The target is the UPF0223 protein BN424_1372 from Lactobacillales: MEKSYSYPIDLDWTQDEMIQVIDLWRMVELAYEKGVSREDFLKKYQAFKKVVPAIGEEKKWGREFEHISGYSLYKVVKEAKESNRKSIKL

The starting design is a minibinder of 91 residues: SPSPNEIEFKGEPLPVGSRRYNEALVAVIKYGTKEDAIEFAKGLISLLEDHEGVDLSETLAALDKMDMEQLVKTIYALLKKAKALIKARAQ

Here is the predicted structure of the unmutated complex.
Amino acid sequence: MEKSYSYPIDLDWTQDEMIQVIDLWRMVELAYEKGVSREDFLKKYQAFKKVVPAIGEEKKWGREFEHISGYSLYKVVKEAKESNRKSIKL
Amino acid sequence: SPSPNEIEFKGEPLPVGSRRYNEALVAVIKYGTKEDAIEFAKGLISLLEDHEGVDLSETLAALDKMDMEQLVKTIYALLKKAKALIKARAQ
Repeated sequence: MEKSYSYPIDLDWTQDEMIQVIDLWRMVELAYEKGVSREDFLKKYQAFKKVVPAIGEEKKWGREFEHISGYSLYKVVKEAKESNRKSIKL
Repeated sequence: SPSPNEIEFKGEPLPVGSRRYNEALVAVIKYGTKEDAIEFAKGLISLLEDHEGVDLSETLAALDKMDMEQLVKTIYALLKKAKALIKARAQ
């Protein structure tokens, strides 16, 4: 049974920035639940980094998402960077 | 009336915070019209107003004057309140 949660966002972001961050959360979900393209994930991660460039802020958002969902942004990013597989599935 | 933890959107019951709810919200944000976003917001307002002592008449009246960015932010603010209410009801 999937947990009930809302995607973490900052209300000070523009709509486009919210979309980029939400897309990353959805990619993290896919990495755990069904698998996601390594290339597609890294592209969305780079888009997320343009919205949240500071590593301290990235860690804060990642911890918040993990708290509500159980899914670790950090682990998916690490797997995407280290894997030679086309798909990531945790 | 739908379940106290659901909104109705385009004829579909959407439990607030569920995967189906989030997929519908993402579709509204990415591809929806203002009318879609207003309908989504009205669902959340209706859910909140079913709780005694909640009056969102000013918010409801303002929806037609909002642009898409304002509507999205309003939906998230309403969602935060709806989730708190649902959690309180579960206790």

The site combines a loop region near the target's N-terminus, including Y5, Y7, I9 and L11, with a helical surface carrying nonpolar M18, I19 and I22 and charged D23, R26, E29 and E33. The binder meets it with a loop and its first and fourth helices. All structures and changes in binding described here are computed predictions, with no measurement to confirm them. Each mutant is built on and compared with the working design, the best sequence up to that point.

What does V26Q do in the binder's first helix? It is predicted to weaken binding. The valine rests against target Y7 and R26, whereas the glutamine cannot be placed reliably. A longer, polar side chain may be a poor substitute for a compact nonpolar one beside an aromatic ring. The starting sequence remains the working design.

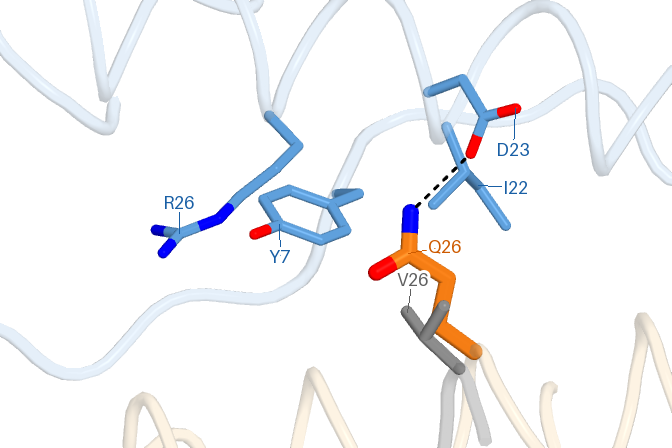
Binder mutation V26Q is shown with the old side chain in gray, the new one in orange, and target Y7, I22, D23 and R26 in blue. Only one of the repeated predictions is pictured each time, with dashes for its possible hydrogen bonds; the text follows the consensus of the predictions, so the two can differ.

How does Y76F, in the fourth helix, fare? This mutation is predicted to strengthen binding and is carried forward. The tyrosine lies against target I9 and L11, while the phenylalanine contacts I9, M18 and I22. Without its hydroxyl, the ring probably settles more easily among these nonpolar side chains. Binder E69 and V72 also gain contact with target Q15, although binder K73 loses its hydrogen bond to the backbone of target L11.

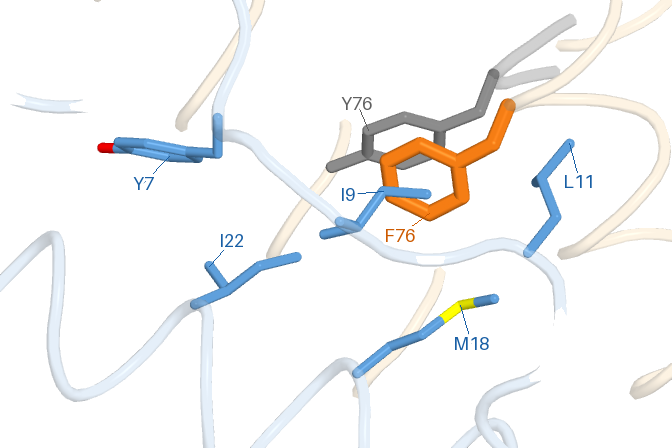
Y76F is shown with target Y7, I9, L11, M18 and I22.

What follows from N22L in the first helix? Binding is predicted to weaken sharply, so the asparagine stays. Binder N22 hydrogen-bonds to the backbone of target Y5 and leans on Y7. Leucine is similar in size but has no amide to make that bond, a likely cause of the loss, though the mutant's structure is too uncertain to show it.

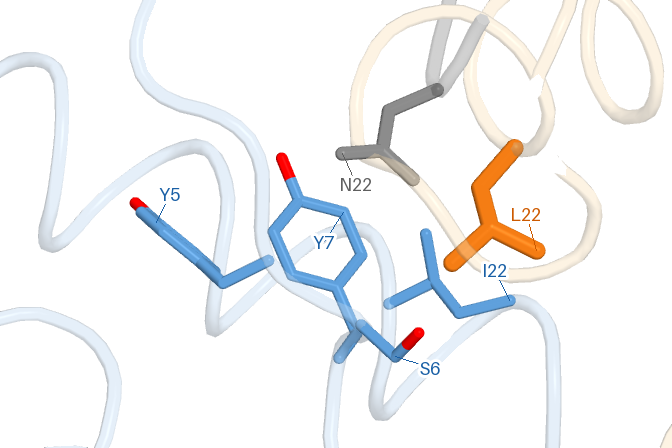
N22L appears beside target Y5, S6, Y7 and I22.

Farther along that helix, what is the effect of K30M? It is predicted to weaken binding greatly and is set aside. Binder K30 lays its hydrocarbon stem against target I19 and forms a salt bridge with target D23. No dependable position emerges for methionine, which could imitate the stem but not the charge. This suggests that the salt bridge matters.

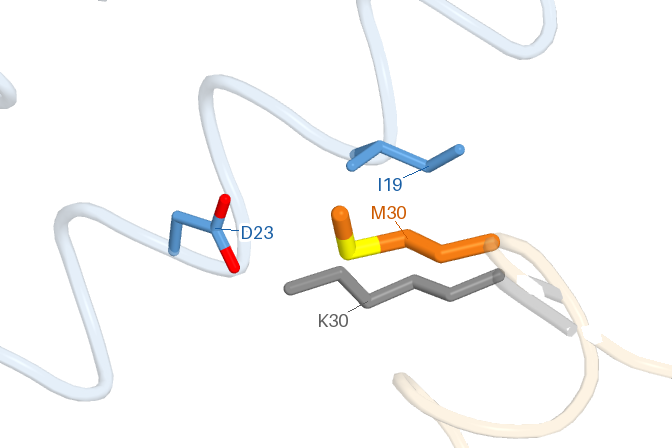
The view of K30M includes target I19 and D23.

What happens with K30Y/E69D? The pair is predicted to weaken binding severely, and neither mutation is kept. Tyrosine cannot replace the lysine's salt bridge to target D23, and aspartate has less reach than binder E69, which touches target T14 and Q15 and bonds to the Q15 backbone. Neither new residue is placed with confidence. Losing the positive charge could be enough, as K30M suggests, but E69D may contribute.

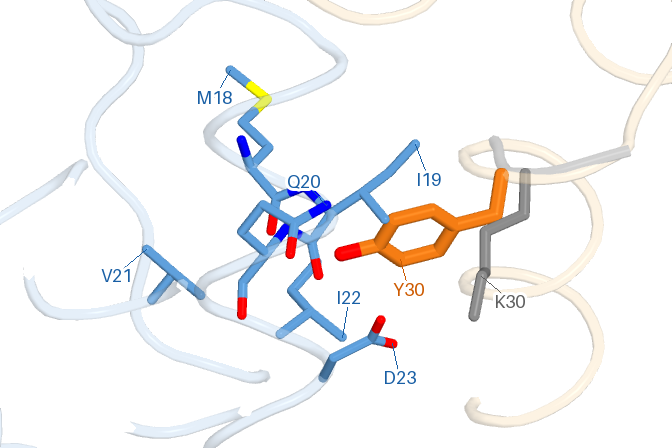
K30Y, with the mutant laid onto the earlier design's pose, is shown with target M18, I19, Q20, V21, I22 and D23.

How does the design respond to K83M in the fourth helix? The mutation is predicted to strengthen binding substantially and joins the working design. The lysine only grazes target S6, while methionine settles against S4 and Y5. A flexible, uncharged side chain is presumably easier to bury against this loop. Binder K73 also regains its hydrogen bond to target L11, as binder E69 loses its bond to target Q15.

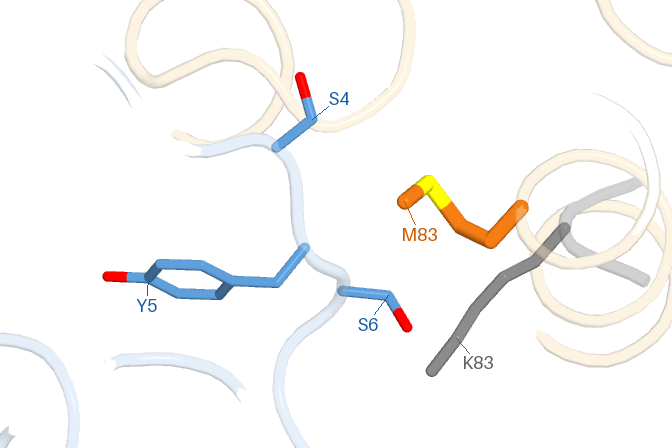
K83M is drawn alongside target S4, Y5 and S6.

What comes of changing both helices with E23D/K80M? Together the mutations are predicted to strengthen binding, and both are retained. Neither original residue has a lasting contact with the target. Now binder D23 forms a salt bridge with target R26, and binder M80 covers target I9 and L11. Charge pairing and nonpolar burial are both plausible gains, and this mutant cannot separate them.

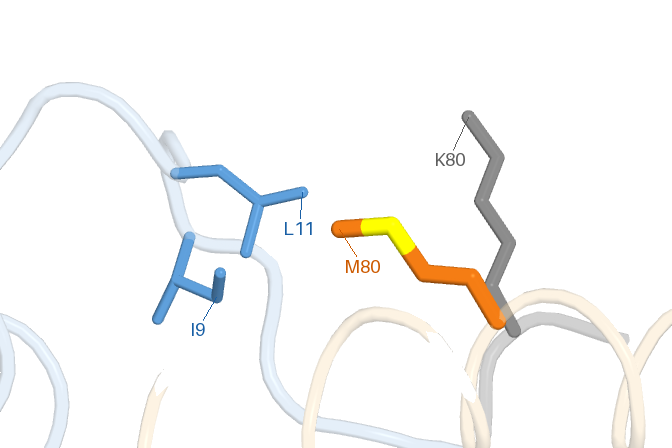
K80M is shown next to target I9 and L11.

Where does E52Y/L79E lead? Binding is predicted to strengthen, and the pair enters the working design. Binder position 52, in the second helix, makes no persistent target contact with either side chain. At position 79, glutamate preserves the leucine's contact with target S6 and adds a hydrogen bond to it. A polar partner for serine is the more visible explanation, but an indirect effect of E52Y remains possible.

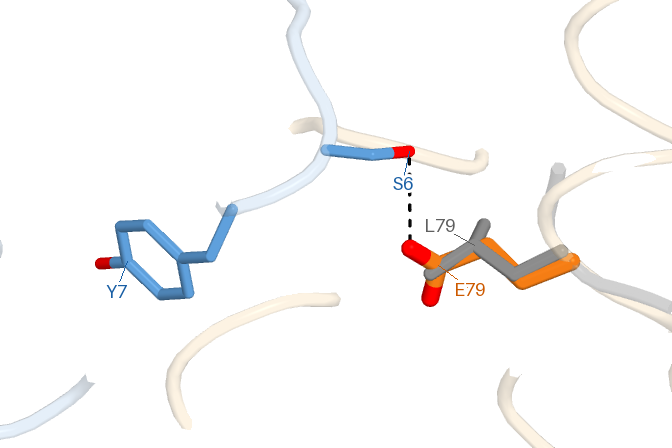
L79E appears with target S6 and Y7.

What is the result of N22W/E79Y? This mutant is predicted to weaken binding markedly and is dropped. Tryptophan contacts target Y7 and I22 but lacks the asparagine's bond to the Y5 backbone, while the new tyrosine leaves target S6 for I9. The backbone hydrogen bonds from binder G17 to target Y5 and from binder I29 to target Q15 also disappear, and binder R19 comes close to the like-charged target R26. The added bulk seems to disrupt polar contacts across the site.

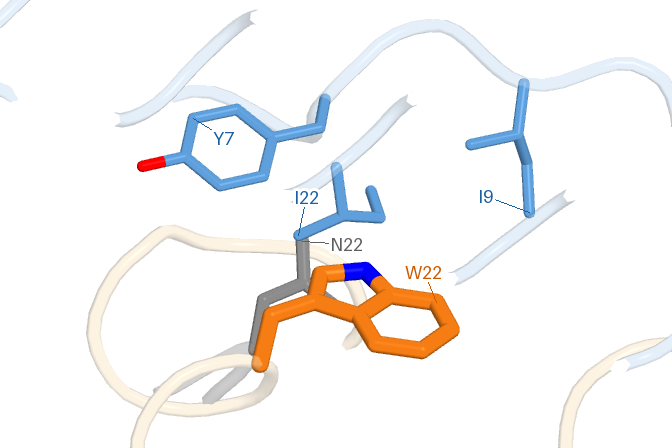
N22W, with the old binder laid onto the new pose, is shown with target Y7, I9 and I22.

How does G17Y/E69S compare with the working design? It is predicted to weaken binding and is not adopted. In the binder's loop, Y17 keeps the glycine's backbone bond to target Y5 and adds packing along S4, Y5 and S6. However, binder V16 and E79 lose their hydrogen bonds to target S4 and S6, respectively. The short S69 also gives up most of the glutamate's contact with target T14 and Q15, so either mutation could be responsible.

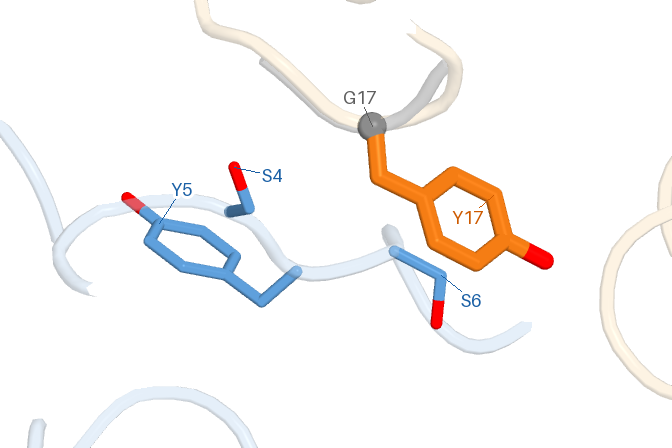
The close-up of G17Y includes target S4, Y5 and S6.

What does D23P do to the binder? The proline is predicted to weaken binding, so aspartate is retained. The salt bridge to target R26 gives way to a glancing contact, and other interactions lapse, including the salt bridge from binder R19 to target E29. Proline has neither a charge nor a backbone amide hydrogen, so it may unsettle the first helix as well as remove an ion pair.

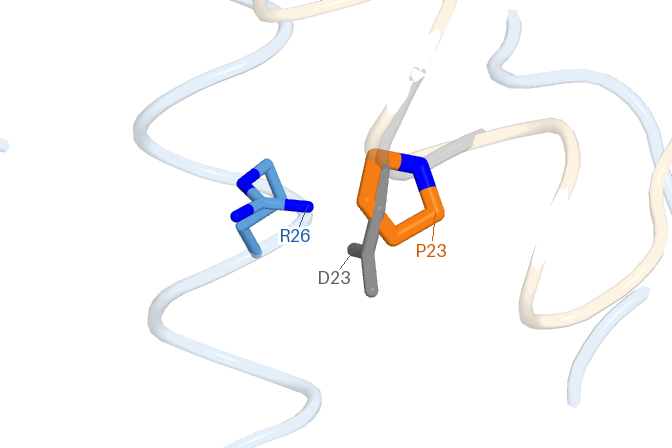
D23P is drawn with target R26.

What about K73V/A77F in the fourth helix? Predicted binding is essentially unchanged, and the working design stands. Binder K73 hydrogen-bonds to the backbone of target L11 and W13 and lies against M18, whereas valine merely brushes L11 and M18. Position 77 skims target L11 as either alanine or phenylalanine. The contacts do not readily explain the tie, though the lysine's bonds may be worth little or the mutations may offset each other.

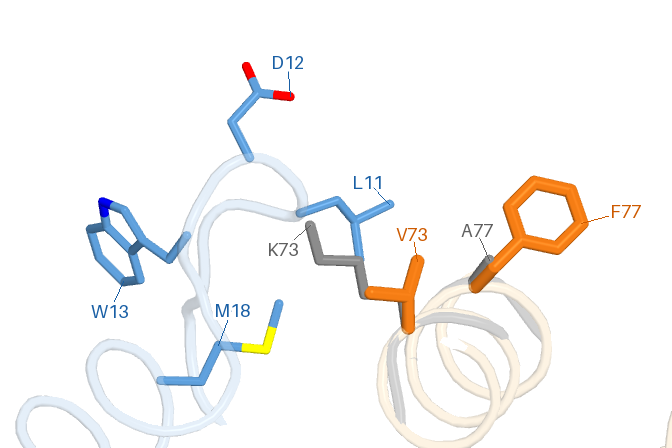
K73V and A77F are shown with target L11, D12, W13 and M18.

Does M80Y alter the outcome? It is predicted to leave binding about the same, and methionine stays. Tyrosine keeps the contact with target I9, trades L11 for S6, and hydrogen-bonds to the backbone of Y7 and I9. Meanwhile, binder V16 loses its bond to target S4. New hydrogen bonds must replace bonds to water, which may be one reason they bring no net gain here.

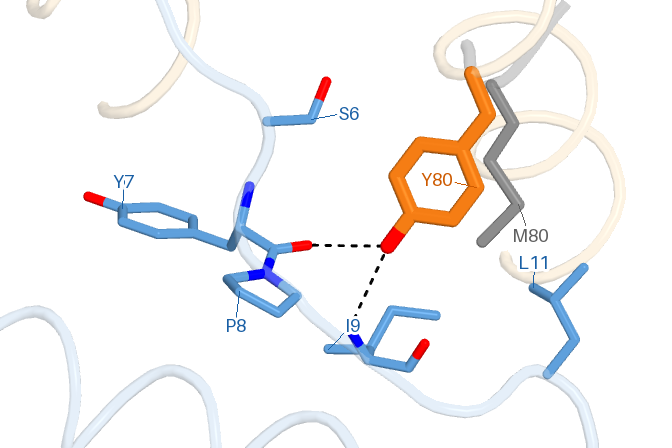
M80Y appears among target S6, Y7, P8, I9 and L11.

Back in the first helix, how does R19F perform? Binding is predicted to weaken, and the mutation is discarded. Binder R19 forms salt bridges with target E29 and E33. Phenylalanine cannot pair with these acids and makes only faint contact with target E2 and K3, so this patch appears to prefer a positive partner.

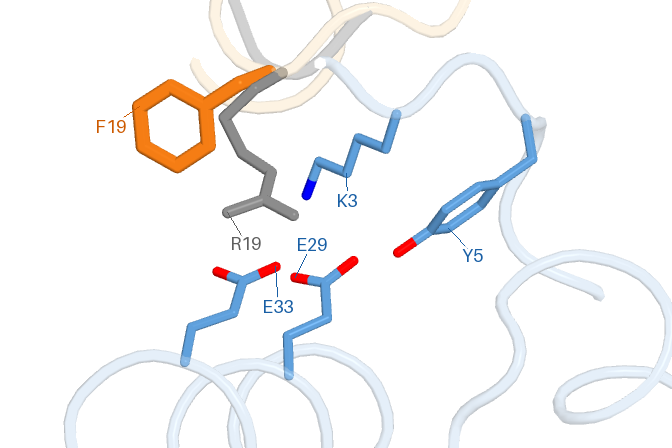
R19F is shown with target K3, Y5, E29 and E33.

What does I29V/M80Q bring? Little change in binding is predicted, so the pair is not carried forward. Like isoleucine, binder V29 touches target I19 and bonds through its backbone to target Q15. Binder Q80 loses most of the methionine's packing against target I9 and L11. Either that packing is worth little or the valine compensates for it.

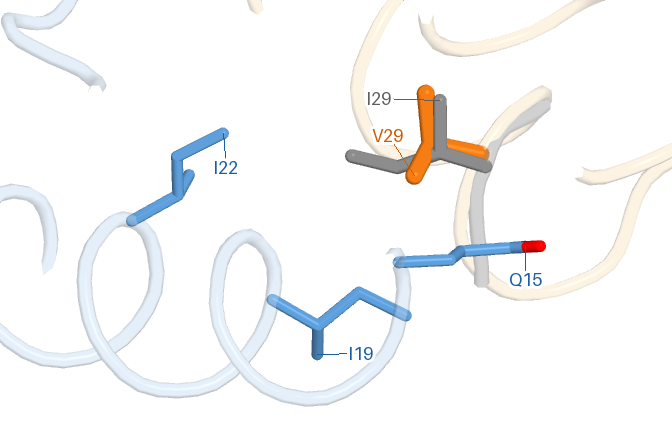
I29V from the double mutant is drawn with target Q15, I19 and I22.

And what does I29V do alone? Predicted binding again holds level, and isoleucine remains. The contacts with target Q15 and I19 survive the removal of a methyl group. Since valine shows no benefit of its own, compensation in the previous mutant looks unlikely, and binder position 80 appears to tolerate glutamine as well as tyrosine.

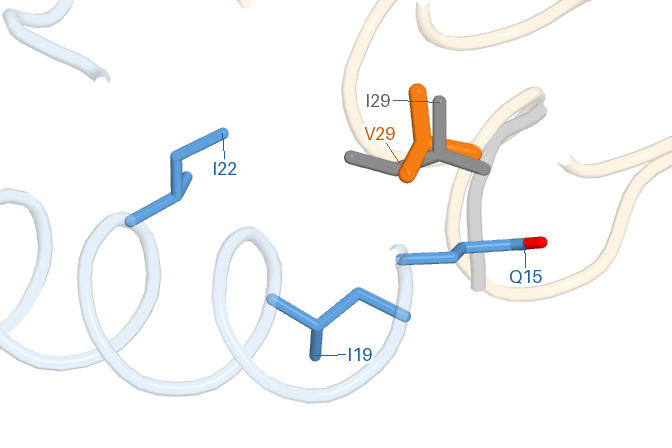
The single mutation I29V is shown with target Q15, I19 and I22.

How does M68H, in the fourth helix, turn out? It is predicted to make no appreciable difference to binding and is left out. Methionine scarcely reaches target Q15, while histidine forms a hydrogen bond with it. Binder V72 loses its contact with the same glutamine, so one interaction may simply replace another.

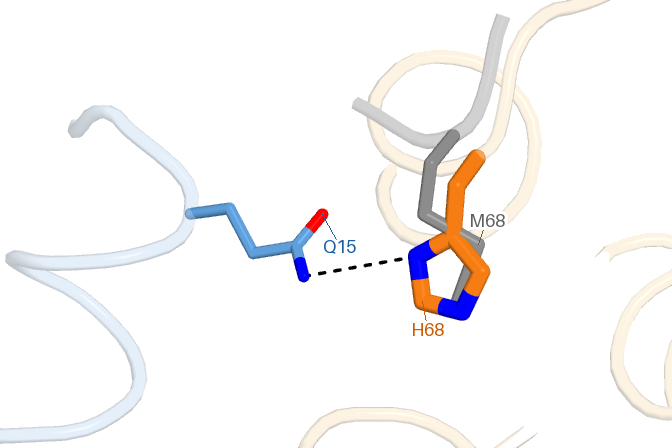
M68H appears beside target Q15.

What is the consequence of R19H/I29Q? The combination is predicted to weaken binding drastically and is rejected. Histidine, shorter than arginine and mostly neutral, loses the salt bridges to target E29 and E33, and glutamine fails to maintain the contacts with target Q15 and I19. The binder shifts, its N22 losing the bond to target Y5 and its E69 leaving target T14 and Q15. Releasing both ends of this helical stretch may explain the size of the loss, though the share of each mutation is unknown.

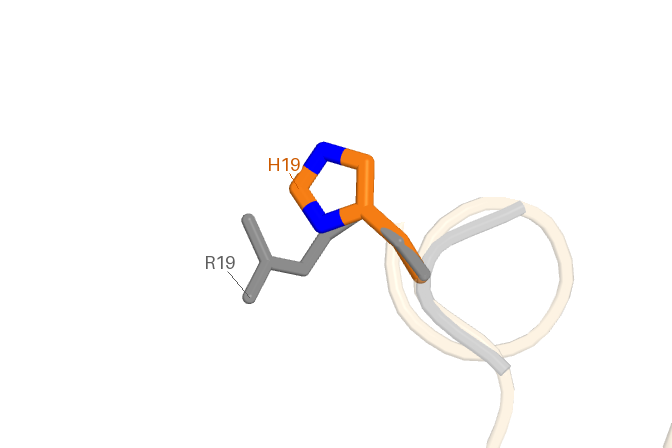
R19H is shown with the old binder laid onto the new pose and no target residue near enough to draw.

What happens with V26I/E69K? These mutations are predicted to weaken binding, leaving the working design as it is. Binder I26 keeps the valine's contact with target R26 and adds target I22. Binder K69 reverses the glutamate's charge, leaves target T14 and hardly meets Q15, while binder K73 loses its bond to target W13. The losses in the fourth helix may outweigh the added packing, but the larger isoleucine could itself fit less well.

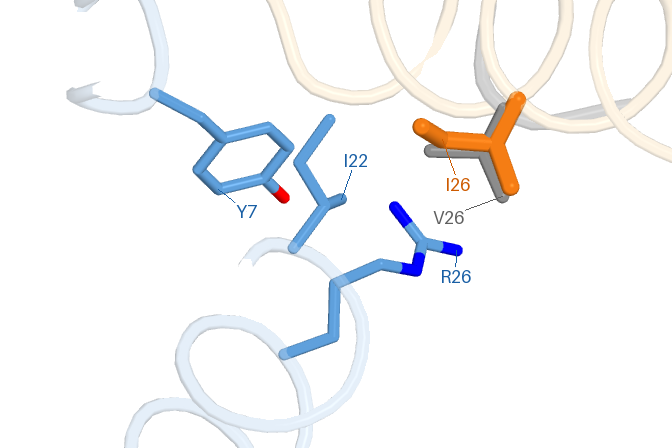
V26I is drawn with target Y7, I22 and R26.

The best design of the series carries E23D/E52Y/Y76F/L79E/K80M/K83M. It has a confidently modelled interface and is predicted to bind far more strongly than the starting design.

Its sequence is: SPSPNEIEFKGEPLPVGSRRYNDALVAVIKYGTKEDAIEFAKGLISLLEDHYGVDLSETLAALDKMDMEQLVKTIFALEMKAMALIKARAQ

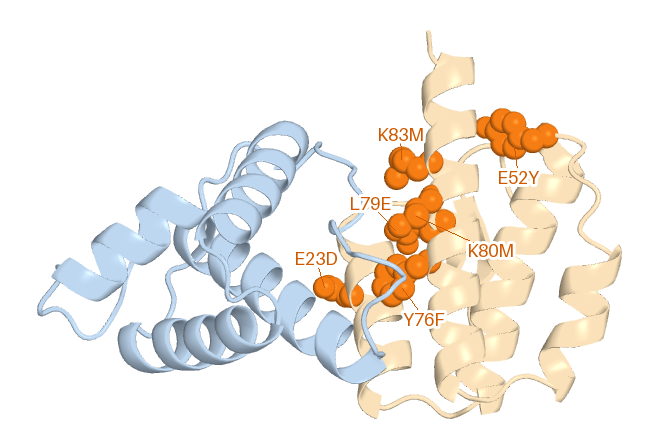
The whole final complex is shown with the target in pale blue, the binder in pale orange, and side chains that differ from the start as orange spheres.

Against this target, the predictions favor a first helix with matched charges: binder R19 for target E29 and E33, binder D23 for target R26, and binder K30 for target D23. They also favor asparagine at binder position 22 to bond with the backbone of target Y5, valine at 26, and isoleucine or valine at 29. On the fourth helix, the clearest preferences are nonpolar, with phenylalanine at 76 against target I9, M18 and I22, and methionine at 83 against target Y5. Glycine at binder position 17 and glutamates at 69 and 79 are supported only by paired mutations, while positions 68, 73, 77 and 80 tolerate the alternatives tried on the improved design.

The predictions argue against removing the first helix's charged partners, putting proline at binder position 23 or glutamine at 26, and exchanging the amide at 22 for a hydrophobic side chain. They favor adding nonpolar contact along the fourth helix while preserving the first helix's salt bridges and its hydrogen bond to the target's backbone.